Side-chain substitutions in a minibinder against a Sporomusa cupin domain-containing protein

The target, a cupin domain-containing protein from Sporomusa, is represented by this sequence: MSELKKKSSEGCLDLEQIPWENHLTAAGVKIKPYISRKEHCIDVTCMLVKVPPGVEVPEHIHANQDDVLFPLSGKAIMWIDGVGDFPLIPGVAVRVPKGVRHKIYGVREELLIHDVFFPALI

The starting design is a minibinder of 65 residues: NVVDFSDEELLEIIRSFFKKMGLEPIENYSSLLVDFAKDRLRDWLRENGGKIPTSKEMMDLFSLV

The site includes a target loop running from E21 to T25, a neighbouring surface formed by I31, P33, K38, E39, L121 and I122, and a pocket lined by V49, V57, H60, H62 and H102. Several parts of the binder gather around the loop, its second helix lies on the neighbouring surface, and its C-terminus reaches the pocket. All structures and binding effects described here are computed predictions, not laboratory measurements.

Round 1 makes two substitutions in the starting design, L32V and S63V. L32, in the second helix, rests against target P33, K38, E39 and I122, while S63, in the C-terminal tail, touches target H60. Predicted binding is greatly reduced. V32 retains only E39, V63 adds target H23, and binder L64 loses target H23 and I122. Valine may be too short at position 32, although either change could be responsible.

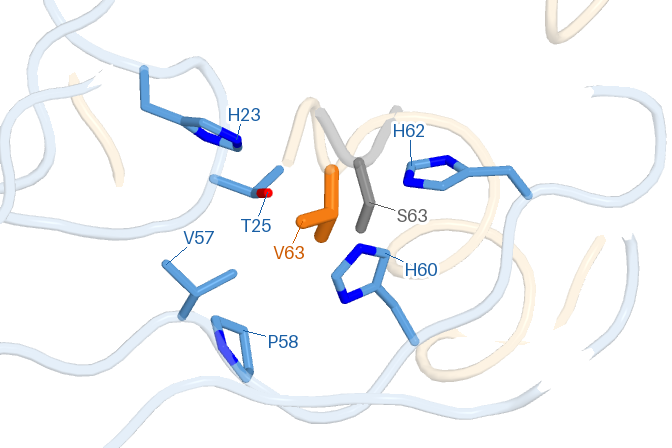
S63V is shown near target H23, V57, H60 and H62, with the old side chain gray, the new one orange and target residues blue. The close-ups each come from a single predicted structure, whose polar contacts are dashed; only those that persist from model to model count as bonds in the text.

Round 2 tests S16A, at a position in the first helix with no persistent target contact. The substitution is predicted to be neutral and is not kept. Alanine does not engage the target either, which probably accounts for the result.

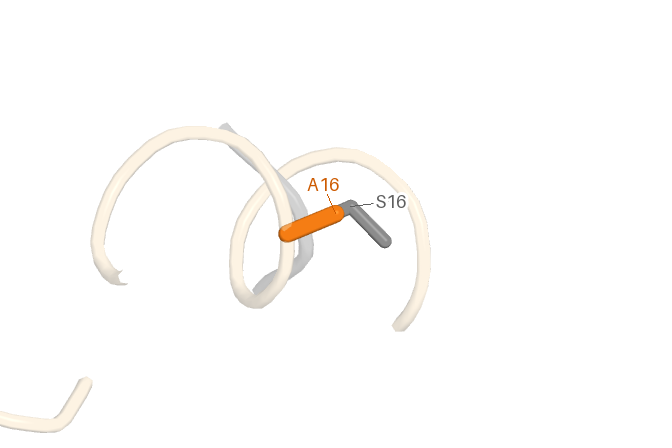
S16A is shown with no target residue near enough to draw.

In round 3, V65Q replaces the terminal valine, which lies against target V49 and V57 and hydrogen bonds through its backbone to H60, H62 and H102. The variant ranks far worse. Its placement on the target is too uncertain for contacts to be read, so a mismatch between the longer, polar glutamine and the target valines is only a conjecture.

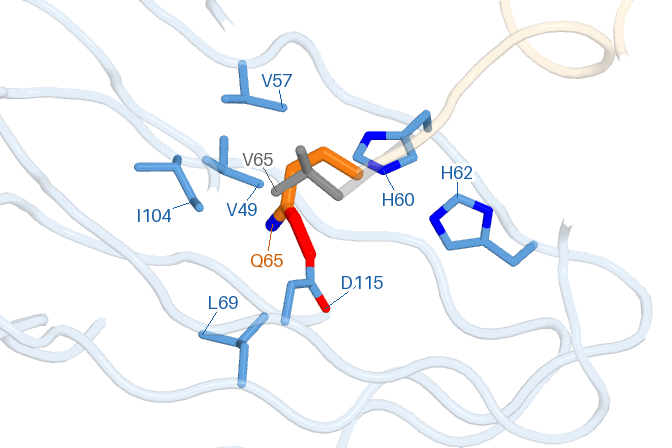
V65Q is shown among target V49, V57, H60, H62 and D115.

Round 4 introduces F36M in the second helix, where phenylalanine spans target L24, L121 and I122. Predicted affinity is lower. Methionine reaches only I122, and binder L64 loses its own contact with that residue. A broad, rigid ring appears to join these hydrophobic side chains better than a flexible chain does.

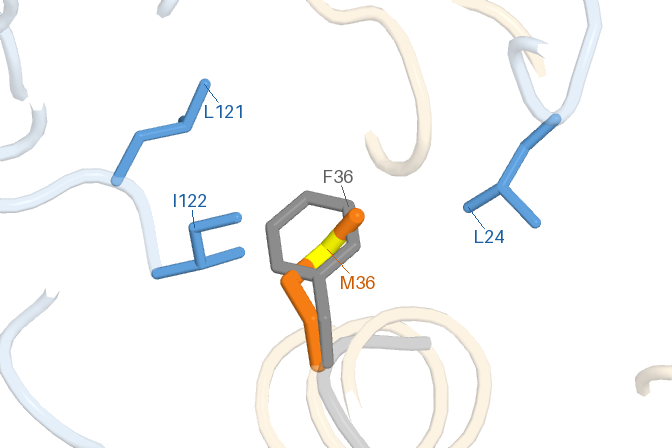
F36M is shown beside target L24, L121 and I122.

Round 5 makes V65E at the terminus, where valine meets target V49, V57 and the pocket histidines. This design is expected to be a much weaker binder. Glutamate still touches both valines, but the backbone bond to target H102 disappears, and binder L64 exchanges target I122 for I31. Holding a charged side chain against nonpolar neighbours is probably costly.

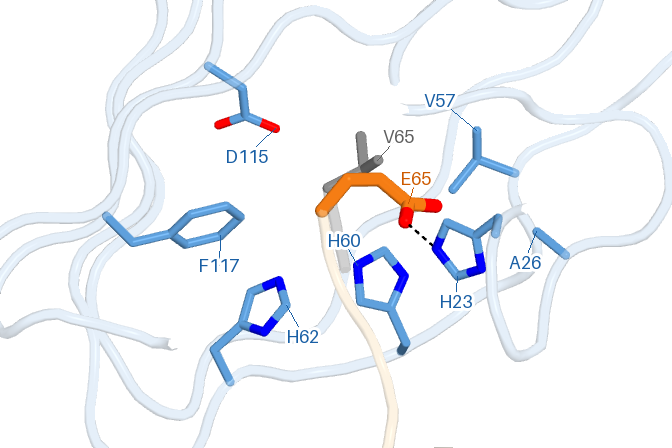
V65E is shown with target V57, H60, H62, D115 and F117.

In round 6, R40Q changes a second-helix arginine that only grazes target L121. The substitution is predicted to be beneficial and enters the working design. Glutamine remains just as peripheral, so the contacts offer no explanation, though removing a positive charge may play a part.

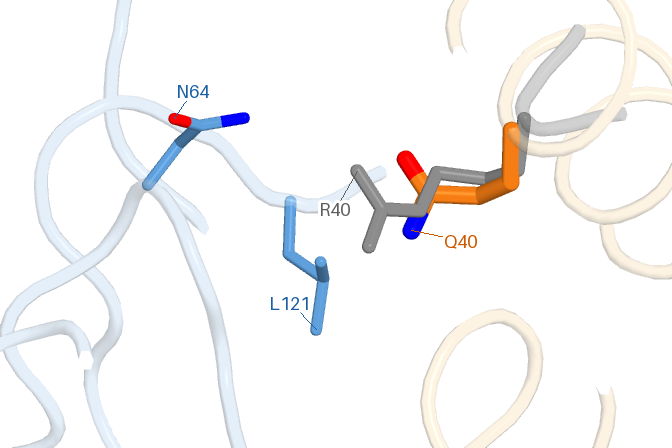
R40Q is shown near target N64 and L121.

Round 7 combines V2K, in the N-terminal loop, with S16A in the first helix. Neither original residue has a lasting contact with the target. Predicted binding is improved, and both substitutions join R40Q in the working design. The new residues also stay off the interface, leaving the gain unexplained. The earlier neutrality of S16A points towards V2K or the combination, but V2K is not tested alone.

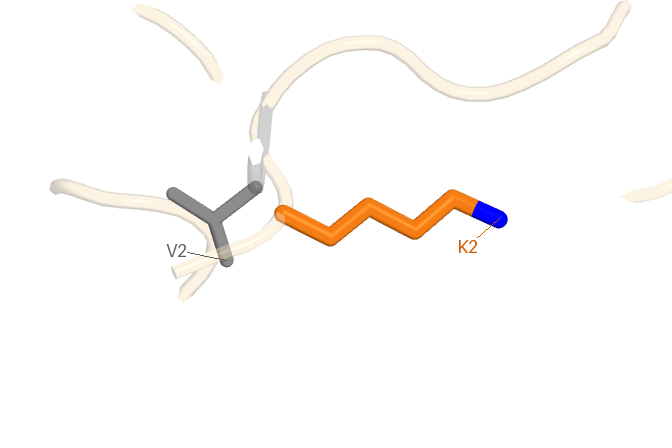
V2K is shown with no target residue within drawing range.

Round 8 applies L33A to a second-helix leucine that sits against target E21 and I31. Predicted affinity is much lower. Alanine loses both partners and touches target L24 instead, while binder L32 loses target E39. A methyl group probably cannot fill the space between this helix and the target.

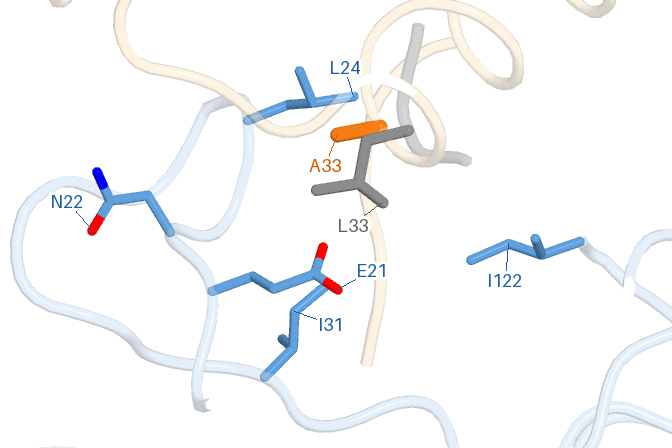
L33A is shown with target E21, N22, L24, I31 and I122.

Round 9 pairs I26L with K56L. The loop residue I26 brushes target L24, and K56, in the third helix, lies near the similarly charged target R101. Predicted binding is essentially unchanged, and the pair is not retained. Neither leucine holds a contact with the target. Any benefit from relieving the repulsion seems to be small or offset by the other change.

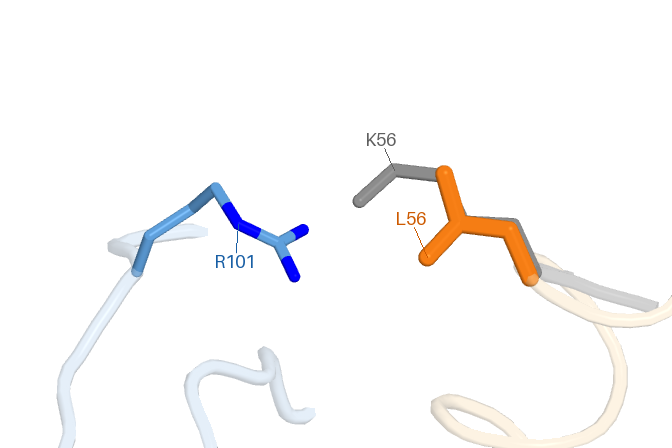
K56L is shown near target R101.

In round 10, S30D replaces a loop serine that hydrogen bonds to target E21. The change is predicted to be deleterious. Aspartate finds no stable partner, and binder K56 is no longer close to target R101. The likely cause is that a hydroxyl able to donate a hydrogen bond to E21 has become a carboxylate that repels it.

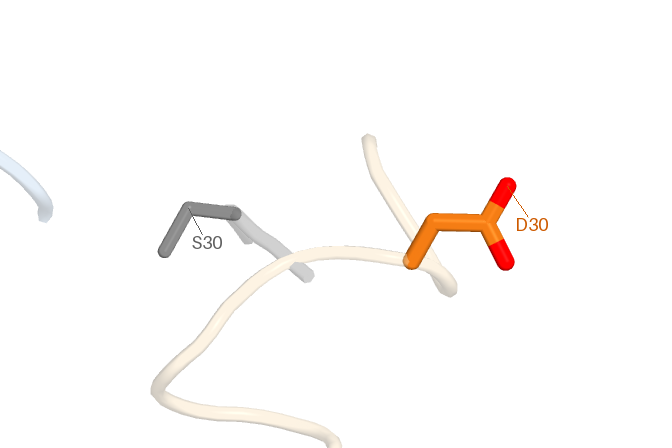
S30D is shown with the old binder overlaid on the new pose and no target residue close enough to draw.

Round 11 places L32Y at the leucine that contacts target P33, K38, E39 and I122. The design ranks worse. Tyrosine keeps these partners and hydrogen bonds to target S36, and binder Y29 gains a bond to the backbone of target L24, but binder D35 no longer packs against target K38. The larger ring may crowd this region in a way that added hydrogen bonds do not repay.

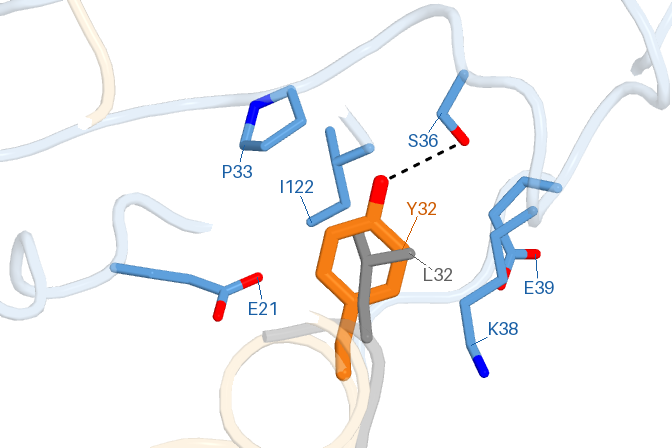
L32Y is shown among target P33, S36, K38, E39 and I122.

Round 12 alters the tail with S63Y and V65R, where serine touches target H60 and valine occupies the pocket. The pair is predicted to be strongly deleterious. Y63 lies against target H23, V57 and P58, while R65 reaches target F117 and forms salt bridges with D67 and D115. However, the terminal backbone loses target H60 and H102, and binder D60 loses both target I61 and its salt bridge to R101. The bulkier tail probably sits differently, although the two effects cannot be separated.

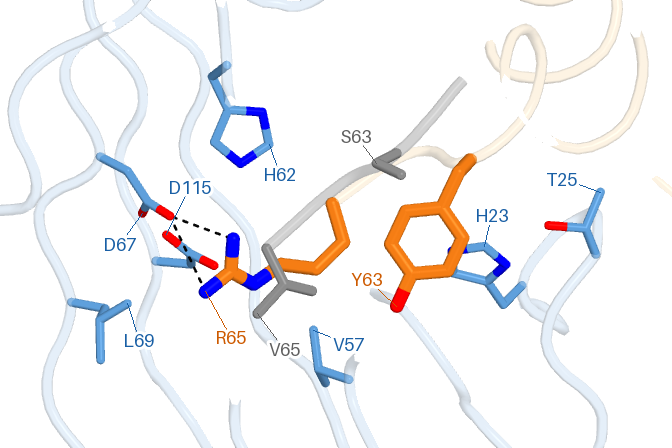
V65R and S63Y are shown with target H23, V57, H62, D67 and D115.

In round 13, L64H changes a tail leucine that contacts target H23, L121 and I122 and bonds to H23 through its backbone. Predicted binding is sharply reduced. Histidine keeps H23 but trades L121 and I122 for target L24 and I31, adding a hydrogen bond to the L24 backbone. A polar ring seems poorly suited to the hydrophobic cluster that leucine shares with binder F36.

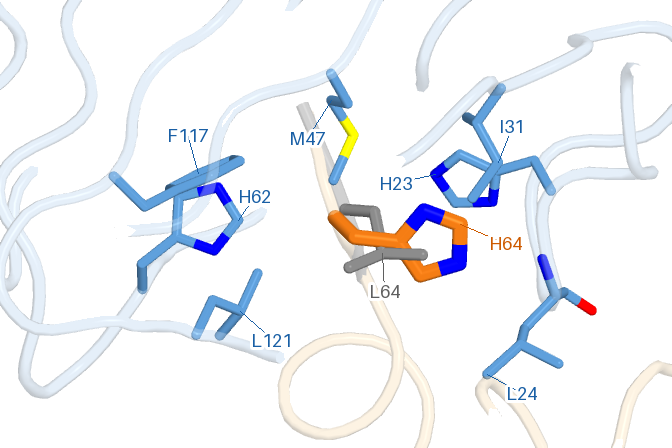
L64H is shown among target H23, L24, I31, M47 and L121.

Round 14 combines F36W and L64Y. Both original residues touch target L121 and I122, with F36 also meeting target L24, and L64 target H23. The result is expected to be a far weaker binder. W36 keeps its partners and bonds to the L121 backbone. Y64 loses I122, gains target L24, I31, M47 and F117, and bonds to the L24 backbone. The enlarged side chains may overfill a shared space, but neither can be blamed individually.

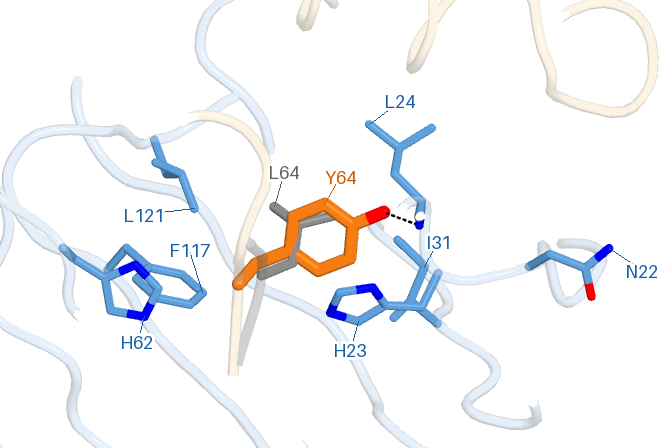
L64Y is shown with target H23, L24, I31, F117 and L121.

Round 15 tests L33Y at the leucine resting on target E21 and I31. Predicted affinity is lower than for the working design. Tyrosine keeps both and adds target P33, and binder D60 and L64 also gain contacts, but binder S30 loses its bond to E21 and binder F62 leaves target L24. Together with L33A, this suggests a space sized for leucine, in which a larger ring displaces its neighbours.

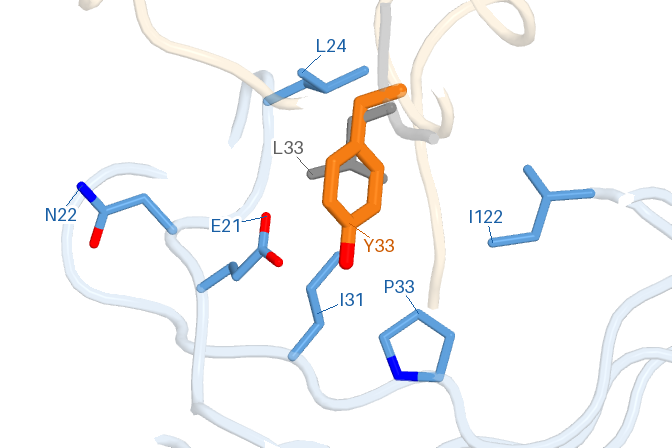
L33Y is shown beside target E21, L24, I31 and P33.

In round 16, Y29H replaces a loop tyrosine lying against target N22 and L24. The variant is expected to be a stronger binder and becomes the working design. Histidine preserves both contacts and adds a hydrogen bond to the N22 backbone. Its smaller ring plausibly brings a polar nitrogen to the target loop without sacrificing packing.

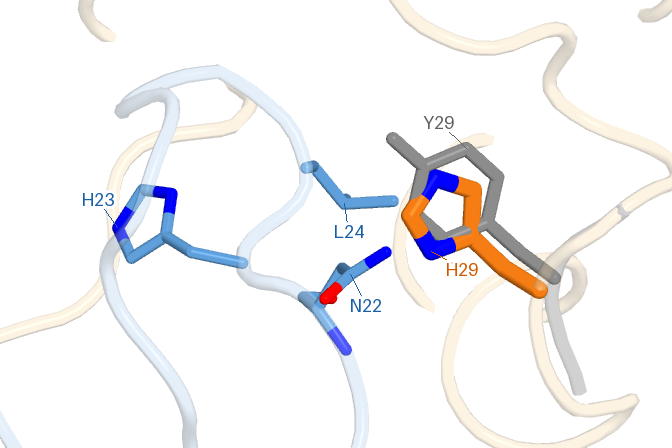
Y29H is shown against target N22, H23 and L24.

Round 17 makes V65L, lengthening the terminal side chain held by target V49 and V57. Predicted binding is reduced. Leucine keeps those contacts and the backbone bonds to the histidines, and extends to target I104, I113 and D115. The penalty is smaller than with glutamine or glutamate, suggesting that the pocket prefers a side chain that is both nonpolar and compact.

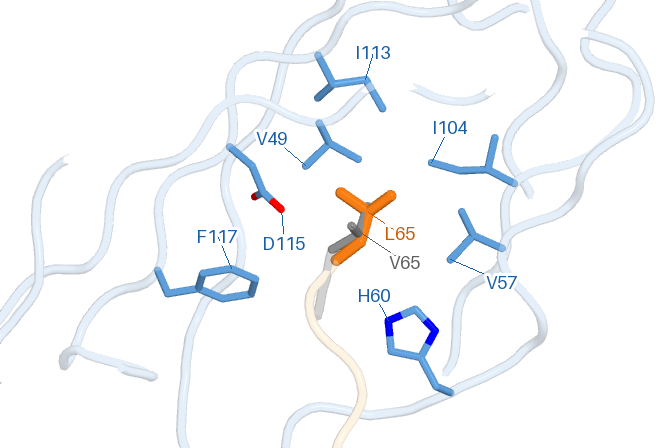
V65L is shown among target V49, V57, I104, I113 and D115.

Round 18 pairs F18Y with L33N. F18, in the first helix, touches target L24, and L33 now contacts target E21, L24 and I31. The design ranks far worse. Both new residues touch L24, with Y18 bonding to its backbone and N33 to that of target N22. However, N33 loses E21 and I31, binder E24 and H29 lose their bonds to N22, and binder L32 loses target E39. The resemblance to L33A implicates the missing leucine, though F18Y may contribute.

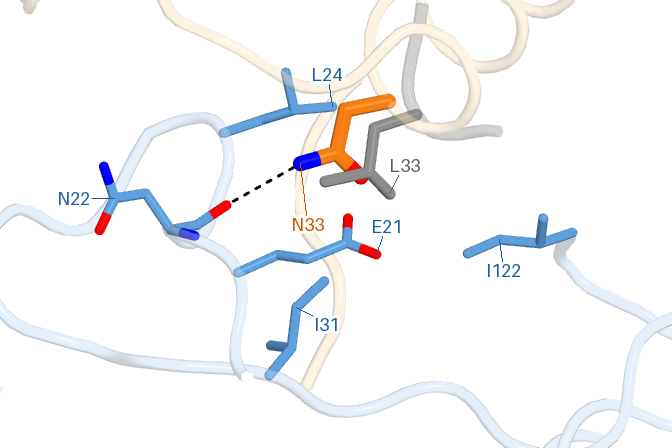
L33N is shown with target E21, N22, L24, I31 and I122.

In round 19, L23F changes a loop leucine that rests on target T25. The substitution is predicted to be neutral and is not adopted. Phenylalanine keeps T25, while binder D60 gains a bond to the backbone of target I61 and binder F62 loses target L24. These shifts may roughly cancel.

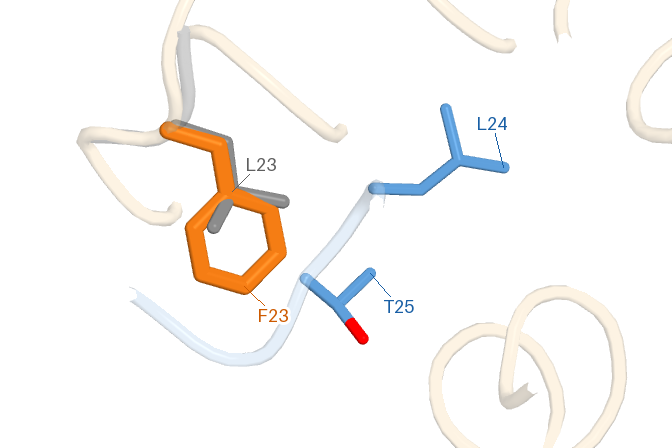
L23F is shown beside target L24 and T25.

The best design overall is that of round 16, carrying V2K, S16A, Y29H and R40Q. It ranks far better than the starting design, and its interface is predicted with confidence. Its sequence is: NKVDFSDEELLEIIRAFFKKMGLEPIENHSSLLVDFAKDQLRDWLRENGGKIPTSKEMMDLFSLV

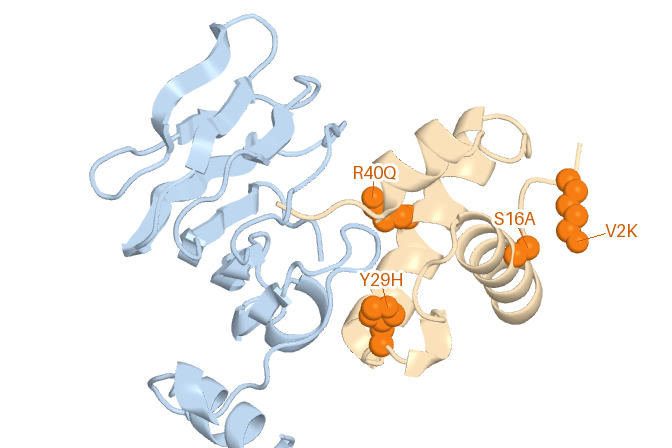
The final complex is shown with the target pale blue, the binder pale orange and the side chains that differ from the start as orange spheres.

The predictions favor a binder whose tail ends in a compact, nonpolar V65, with its backbone bonded to target H60, H62 and H102. They favor L64 and the aromatic F36 against target L121 and I122, and medium-sized hydrophobic side chains at binder positions 32 and 33, where leucine outranks every alternative tried. Along the target loop, they favor a hydrogen-bond donor at binder position 30, facing E21, and histidine at position 29, facing the N22 backbone. Salt bridges from binder D35 and D60 to target K38 and R101 persist, although neither is tested directly. Away from the core, Q40 and the K2 and A16 pair are favored for reasons that remain unclear. The predictions argue against shrinking or enlarging the central hydrophobic residues, putting polar side chains at positions 64 and 65, placing an acid beside target E21, and adding contacts at the expense of those already in place.